# Designing a minibinder against a Pseudonocardiaceae phospholipase

A phenylalanine on a surface loop is the landmark of this site on the target, a phospholipase from Pseudonocardiaceae. The same loop region holds prolines and a tryptophan, and a helix with small and aromatic side chains runs alongside. All structures and binding effects here come from computer prediction, not from laboratory experiments.

Target sequence: MLIGKSTRESDVPNLLKRASVLSASALTAIVLGTGTAHAALTPAQLASVTDDYSFSKSLSQFNSIRDNRPYADQLDWSSDACSWSPDKPFGFDFKPACHRHDFGYRNNKRQGRWNADKKLRVDDKFKADMYSICGGNIACKGTANVYYAAVRKWGT

Starting binder, 64 residues: MTLREFAEMHAEDFGLNKEELEEVIEILYELEDSDEDFDYDAKAIELLEKFLEAYLEWKHRKSQ

Computed backbone of the complex, before any changes:
Amino acid sequence: MLIGKSTRESDVPNLLKRASVLSASALTAIVLGTGTAHAALTPAQLASVTDDYSFSKSLSQFNSIRDNRPYADQLDWSSDACSWSPDKPFGFDFKPACHRHDFGYRNNKRQGRWNADKKLRVDDKFKADMYSICGGNIACKGTANVYYAAVRKWGT
Amino acid sequence: MTLREFAEMHAEDFGLNKEELEEVIEILYELEDSDEDFDYDAKAIELLEKFLEAYLEWKHRKSQ
Repeated sequence: MLIGKSTRESDVPNLLKRASVLSASALTAIVLGTGTAHAALTPAQLASVTDDYSFSKSLSQFNSIRDNRPYADQLDWSSDACSWSPDKPFGFDFKPACHRHDFGYRNNKRQGRWNADKKLRVDDKFKADMYSICGGNIACKGTANVYYAAVRKWGT
Repeated sequence: MTLREFAEMHAEDFGLNKEELEEVIEILYELEDSDEDFDYDAKAIELLEKFLEAYLEWKHRKSQ
């Protein structure tokens, strides 16, 4: 009876999902509701928002914000979520942390604010985010340490 | 490729001896068959971490 999990991603992955969203929403409220979201942020405001989302929000708050993609004309919300790693190693799902890690890398680069100190701060937050997913699970934290080492060595 | 398939194909490349690799494969089989808690001792956890590190390094080199 519950079959939906396997059909979400594979059966309608192609242009139909993207095309139907665009065609169906041709008359949608997205256009009508953009008044305040239309105002462009200054570079200083954009940096402040990026730092707030990257470092000040809880991981769950970040991912709730990400679902709405605020300031999408100025912020890069794209993510390949830890695609460099296996599917849920040992059952641990770090994808929410990977989304914020990508956000930190991509937006600081886009804003001309990327350097070694910023990378370290973003990578450190990634470790903290994975730890928050783990709770008290020691194997999960060990896995997070391996992921942290990987981004320290090879993250660009 | 699954972690288990990788372990079976690339064992000697990553500093695990045959005994260590067989233990990793057995644990990975158990994890695939179970939705129960991860309940392995500290040595098994360290071995899995060593193996995962090797896998990520291999995947990184392959992507170059």

The binder's third helix lies across the target's loop residues S83 to F90 and its helical stretch from A139 to W154. Each variant is made from, and compared with, the best design so far, called the parent.

## Helix 3 across the loop and helix

Variant 1 makes the binder mutation Y55->M, replacing a tyrosine that rests against target P86. Predicted binding is greatly reduced, and no reliable bound arrangement emerges. Aromatic rings stack well on proline, and a flexible methionine probably cannot supply that flat surface.

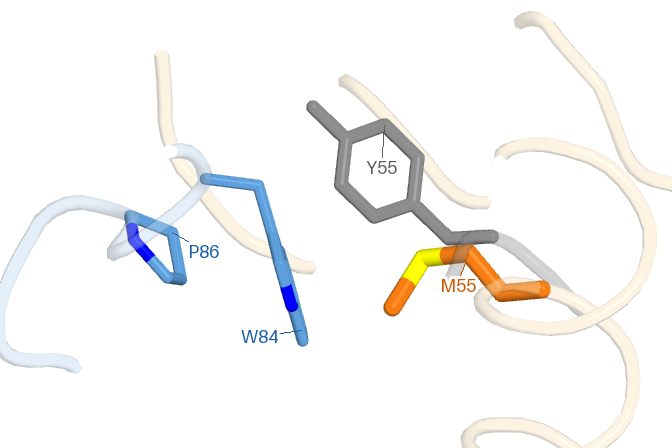
Y55->M beside target W84 and P86, with the old side chain gray, the new one orange and target residues blue. Only one of the repeated predictions is pictured each time, with dashes for its possible hydrogen bonds; a bond that most other predictions lack is treated as absent in the text.

Variant 2, L56->N, changes a binder leucine that touches target W84, S85 and Y147. It ranks far worse, with its placement uncertain. Asparagine is similar in size but polar, and its amide likely pays for shedding water among these aromatic rings.

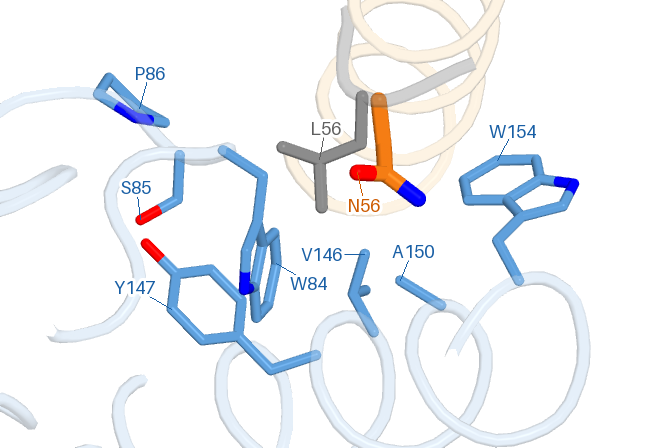
L56->N laid onto the earlier pose, near target W84, S85, Y147 and W154.

Variant 3 combines L3->I, Y55->S and K59->E. In the parent, L3 of helix 1 meets target P86, P89 and F90, and Y55 meets P86, while K59 lies against target W84 and hydrogen-bonds to the S83 backbone. Predicted binding drops sharply, leaving no dependable model of the complex. Serine removes the ring and glutamate cannot donate lysine's hydrogen bond, but the effects cannot be separated.

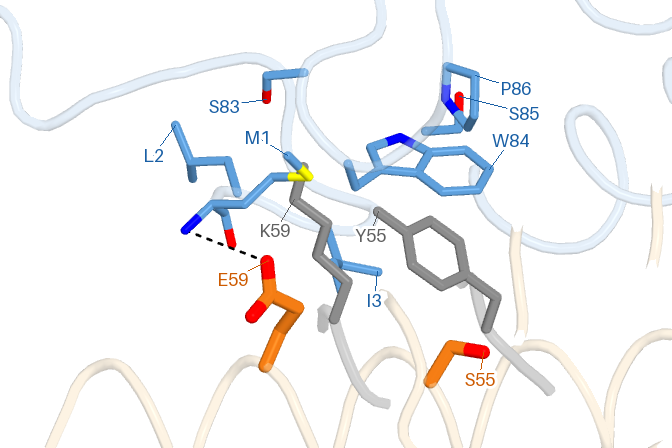
K59->E and Y55->S, with target S83, W84, S85 and P86 among the residues drawn.

Variant 4 carries L48->K, E49->S and L56->D. Binder L48 touches target F90, E49 lies over G142 and V146, and L56 contacts W84, S85 and Y147. The result ranks far worse and has no trustworthy placement. A charge at 56 is a plausible cause, given the asparagine result, though the other mutations may contribute.

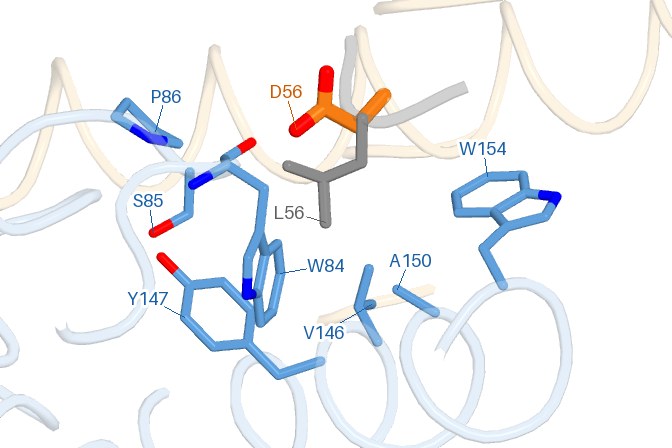
L56->D laid onto the earlier pose, near target W84, S85 and Y147.

Variant 5 is L52->A. This binder leucine bridges the site, reaching target P86 and F90 on the loop and T143, V146 and Y147 on the helix. Predicted binding is much reduced, and the binder finds no clear position. Alanine probably leaves a hollow in the middle of the interface.

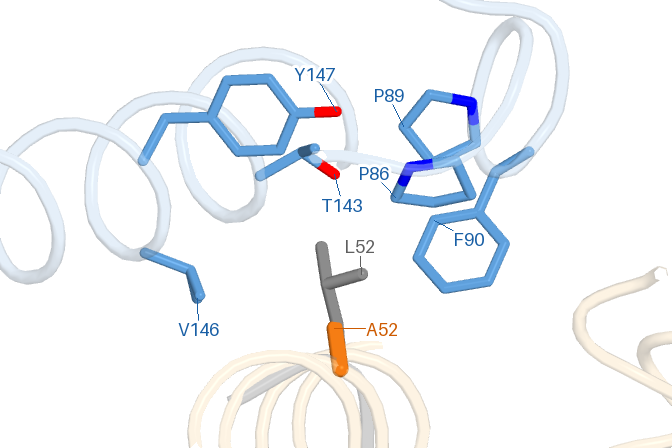
L52->A laid onto the earlier pose, among target P86, F90, T143, V146 and Y147.

Variant 6 brings together L52->K, Y55->N and E57->Q, altering that bridging leucine, the ring on target P86, and a glutamate against target W154. It ranks far below the parent, without a convincing docked structure. Burying a lysine and losing the ring could both be costly, but neither is tested alone here.

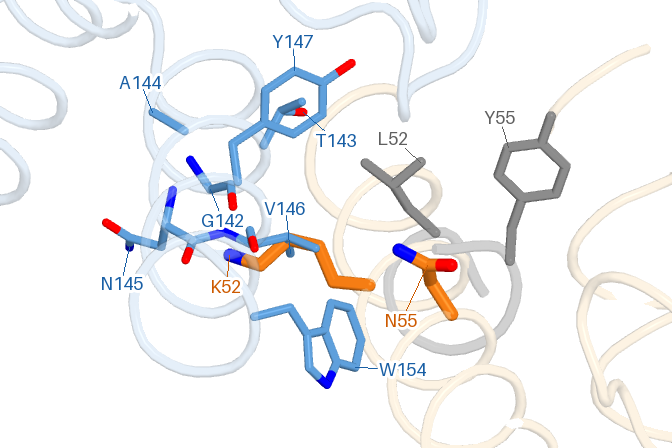
L52->K and Y55->N laid onto the earlier pose, with target T143, V146, Y147 and W154.

## Around target F90

Variant 7, L48->E, puts a charged residue where a binder leucine touches target F90. Predicted binding is improved, and this variant becomes the parent. E48 still contacts F90, presumably through its methylene groups, with the carboxylate free to face water.

The surrounding contacts also shift. Binder H10 now meets F90, and F14 meets both P86 and F90, while L3 leaves P86 and L28 and L31 leave F90. The gain may owe more to this reseating of helix 1 than to the glutamate's own contact.

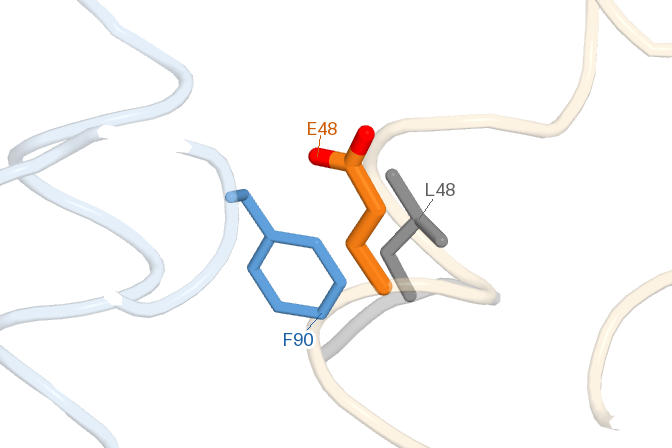
L48->E beside target F90.

Variant 8, E48->D, shortens the acidic side chain that now lies against target F90. Predicted binding is essentially unchanged, so the parent keeps E48. Aspartate also reaches F90, which suggests that the exact length matters little here.

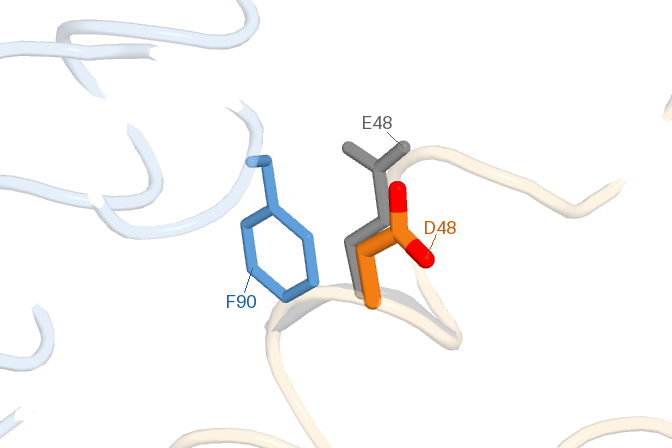
E48->D beside target F90.

## The middle of helix 3

Variant 9, L52->Y, places a larger residue at the binder leucine between the target's P86 loop and V146 helix. It ranks far worse, and its binding mode is unresolved. A rigid, hydroxyl-bearing ring probably does not fit. Together with alanine, it suggests a space closely matched to leucine.

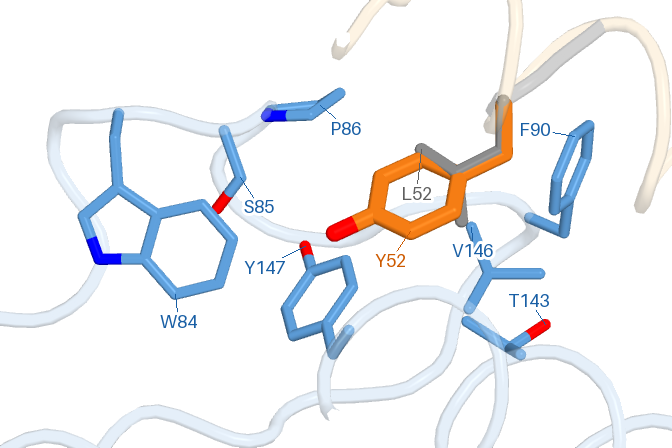
L52->Y laid onto the earlier pose, among target P86, F90, T143, V146 and Y147.

In variant 10, L56->A trims the binder side chain that touches target W84, S85 and Y147. The predicted loss of binding is large, and no firm placement remains. Since alanine is nonpolar, the position appears to need bulk as well as hydrophobicity.

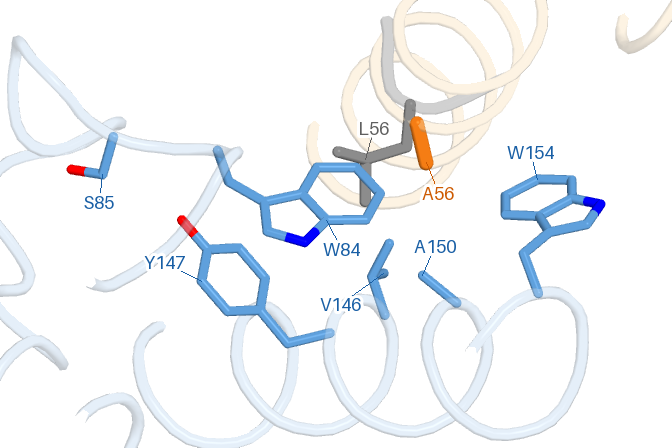
L56->A near target W84, S85, Y147 and W154.

Variant 11 is E53->D. Binder E53 forms a salt bridge with target K153 in the starting design, but in this parent it rests on V146. The variant ranks far worse. D53 only grazes V146 and K153, so the shorter side chain probably lacks the reach. Aspartate is also less favorable in helices, which may add to the cost.

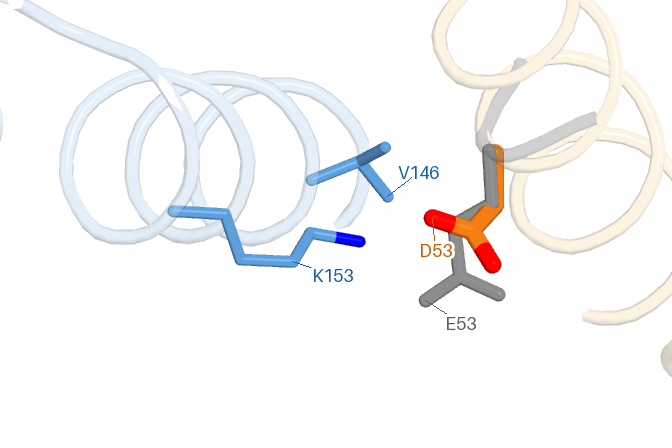
E53->D near target V146 and K153, with the old binder laid onto the new pose.

Variant 12 repeats L56->N, now in the parent carrying E48, where the leucine still meets target W84, S85 and Y147. Predicted binding is again greatly reduced, with no reliable arrangement. The changed contacts around F90 do not seem to relax the need for a nonpolar residue here.

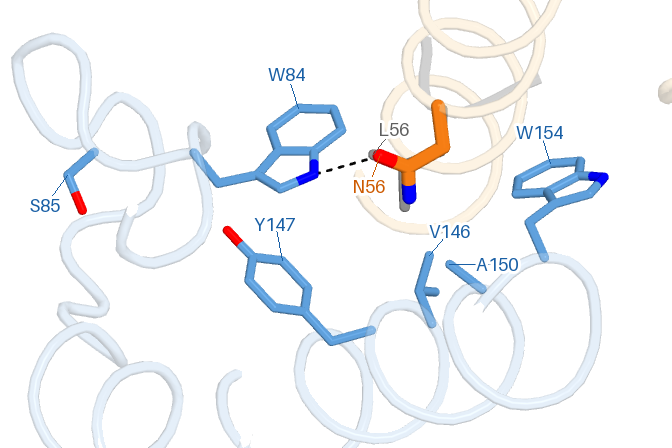
L56->N near target W84, S85, Y147 and W154.

## Helix 2

Variant 13, E20->D, changes a binder residue that makes no consistent contact with the target. It ranks better and takes over as parent. D20 makes no consistent contact either, although binder F14 now also reaches target P89. An indirect adjustment of the fold is possible, but the contacts do not show how the mutation helps.

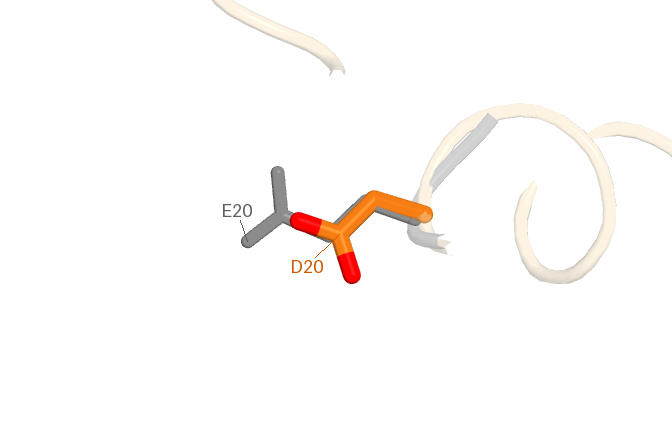
E20->D, with no target residue close enough to be drawn.

## Helix 3 beside target G142 and V146

Variant 14 combines E48->M, E49->N and L56->K. In the parent, E48 touches target F90, E49 covers G142 and V146, and L56 sits against W84 and S85. Predicted binding falls steeply, and the binder's position is uncertain. Lysine at 56 fits the pattern of poorly tolerated replacements there, so little can be concluded about the other two mutations.

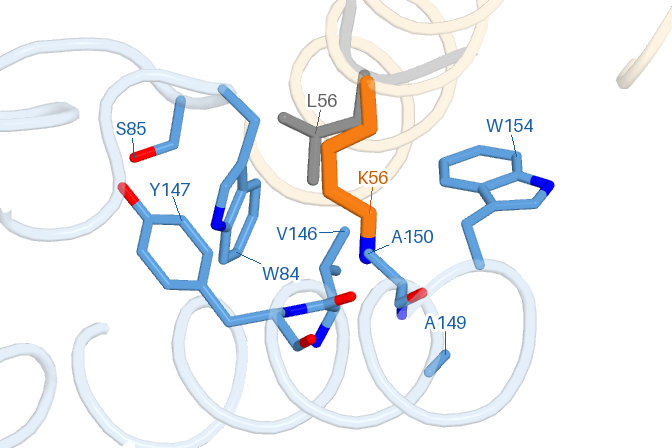
L56->K laid onto the earlier pose, near target W84, S85, Y147 and W154.

Variant 15 contains E48->R, E49->K and E53->D. These binder glutamates lie against target F90, over G142 and V146, and just within reach of V146, respectively. It ranks far worse and yields no credible complex. Positive charges may be unwelcome near target K153, but E53->D is already damaging alone in an earlier parent, so the charge reversals cannot be blamed with confidence.

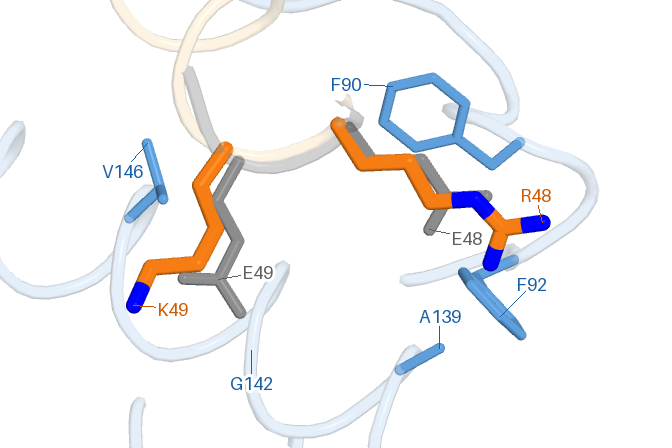
E48->R and E49->K near target F90, G142 and V146.

## Helix 1 and the binder loop

Variant 16 makes H10->Y, E32->F and D33->P. Binder H10 touches target F90, while loop residues E32 and D33 have no lasting contact with the target. Predicted binding is greatly improved, and all three mutations are kept. Y10 stays on F90, binder F51 joins it there, and F32 and P33 still make no lasting target contact. Tyrosine may give F90 a broader aromatic partner, and proline may stiffen the loop, but no variant isolates either effect.

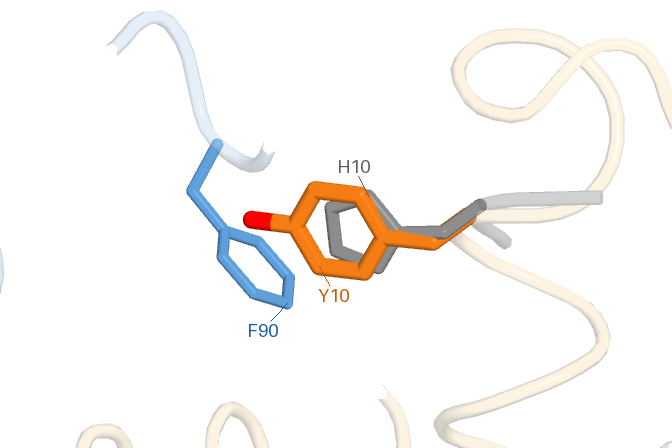
H10->Y beside target F90.

## The whole interface

Variant 16 is the best design overall. It carries H10->Y, E20->D, E32->F, D33->P and L48->E, ranks far better than the start, and has a confidently predicted interface.

Final binder: MTLREFAEMYAEDFGLNKEDLEEVIEILYELFPSDEDFDYDAKAIELEEKFLEAYLEWKHRKSQ

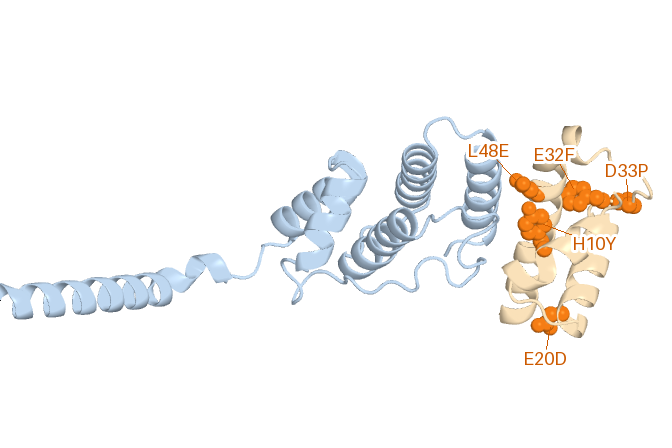
The final complex, with the target pale blue, the binder pale orange and side chains that differ from the start as orange spheres.

The predictions favor an aromatic cluster around target F90, formed by binder F6, Y10, F14 and F51, with F14 also covering P86 and P89. Beside it, position 48 does well with an acidic residue of either length.

Along helix 3, they favor leucine at 52 against target P86, T143, V146 and Y147, tyrosine at 55 on P86, and leucine at 56 against W84, S85 and W154. Glutamate is preferred to aspartate at 53. Binder I45 on target I138 and A139, E49 on G142 and V146, K59 on W84, and E57 and H60 on W154 complete the interface, although none is tested alone.

The changes to avoid, on these predictions, are shrinking or enlarging L52, removing the ring at 55, putting a small, polar or charged residue at 56, and shortening E53. The predicted gains come from keeping that core intact while varying the rim around F90 and positions away from the target.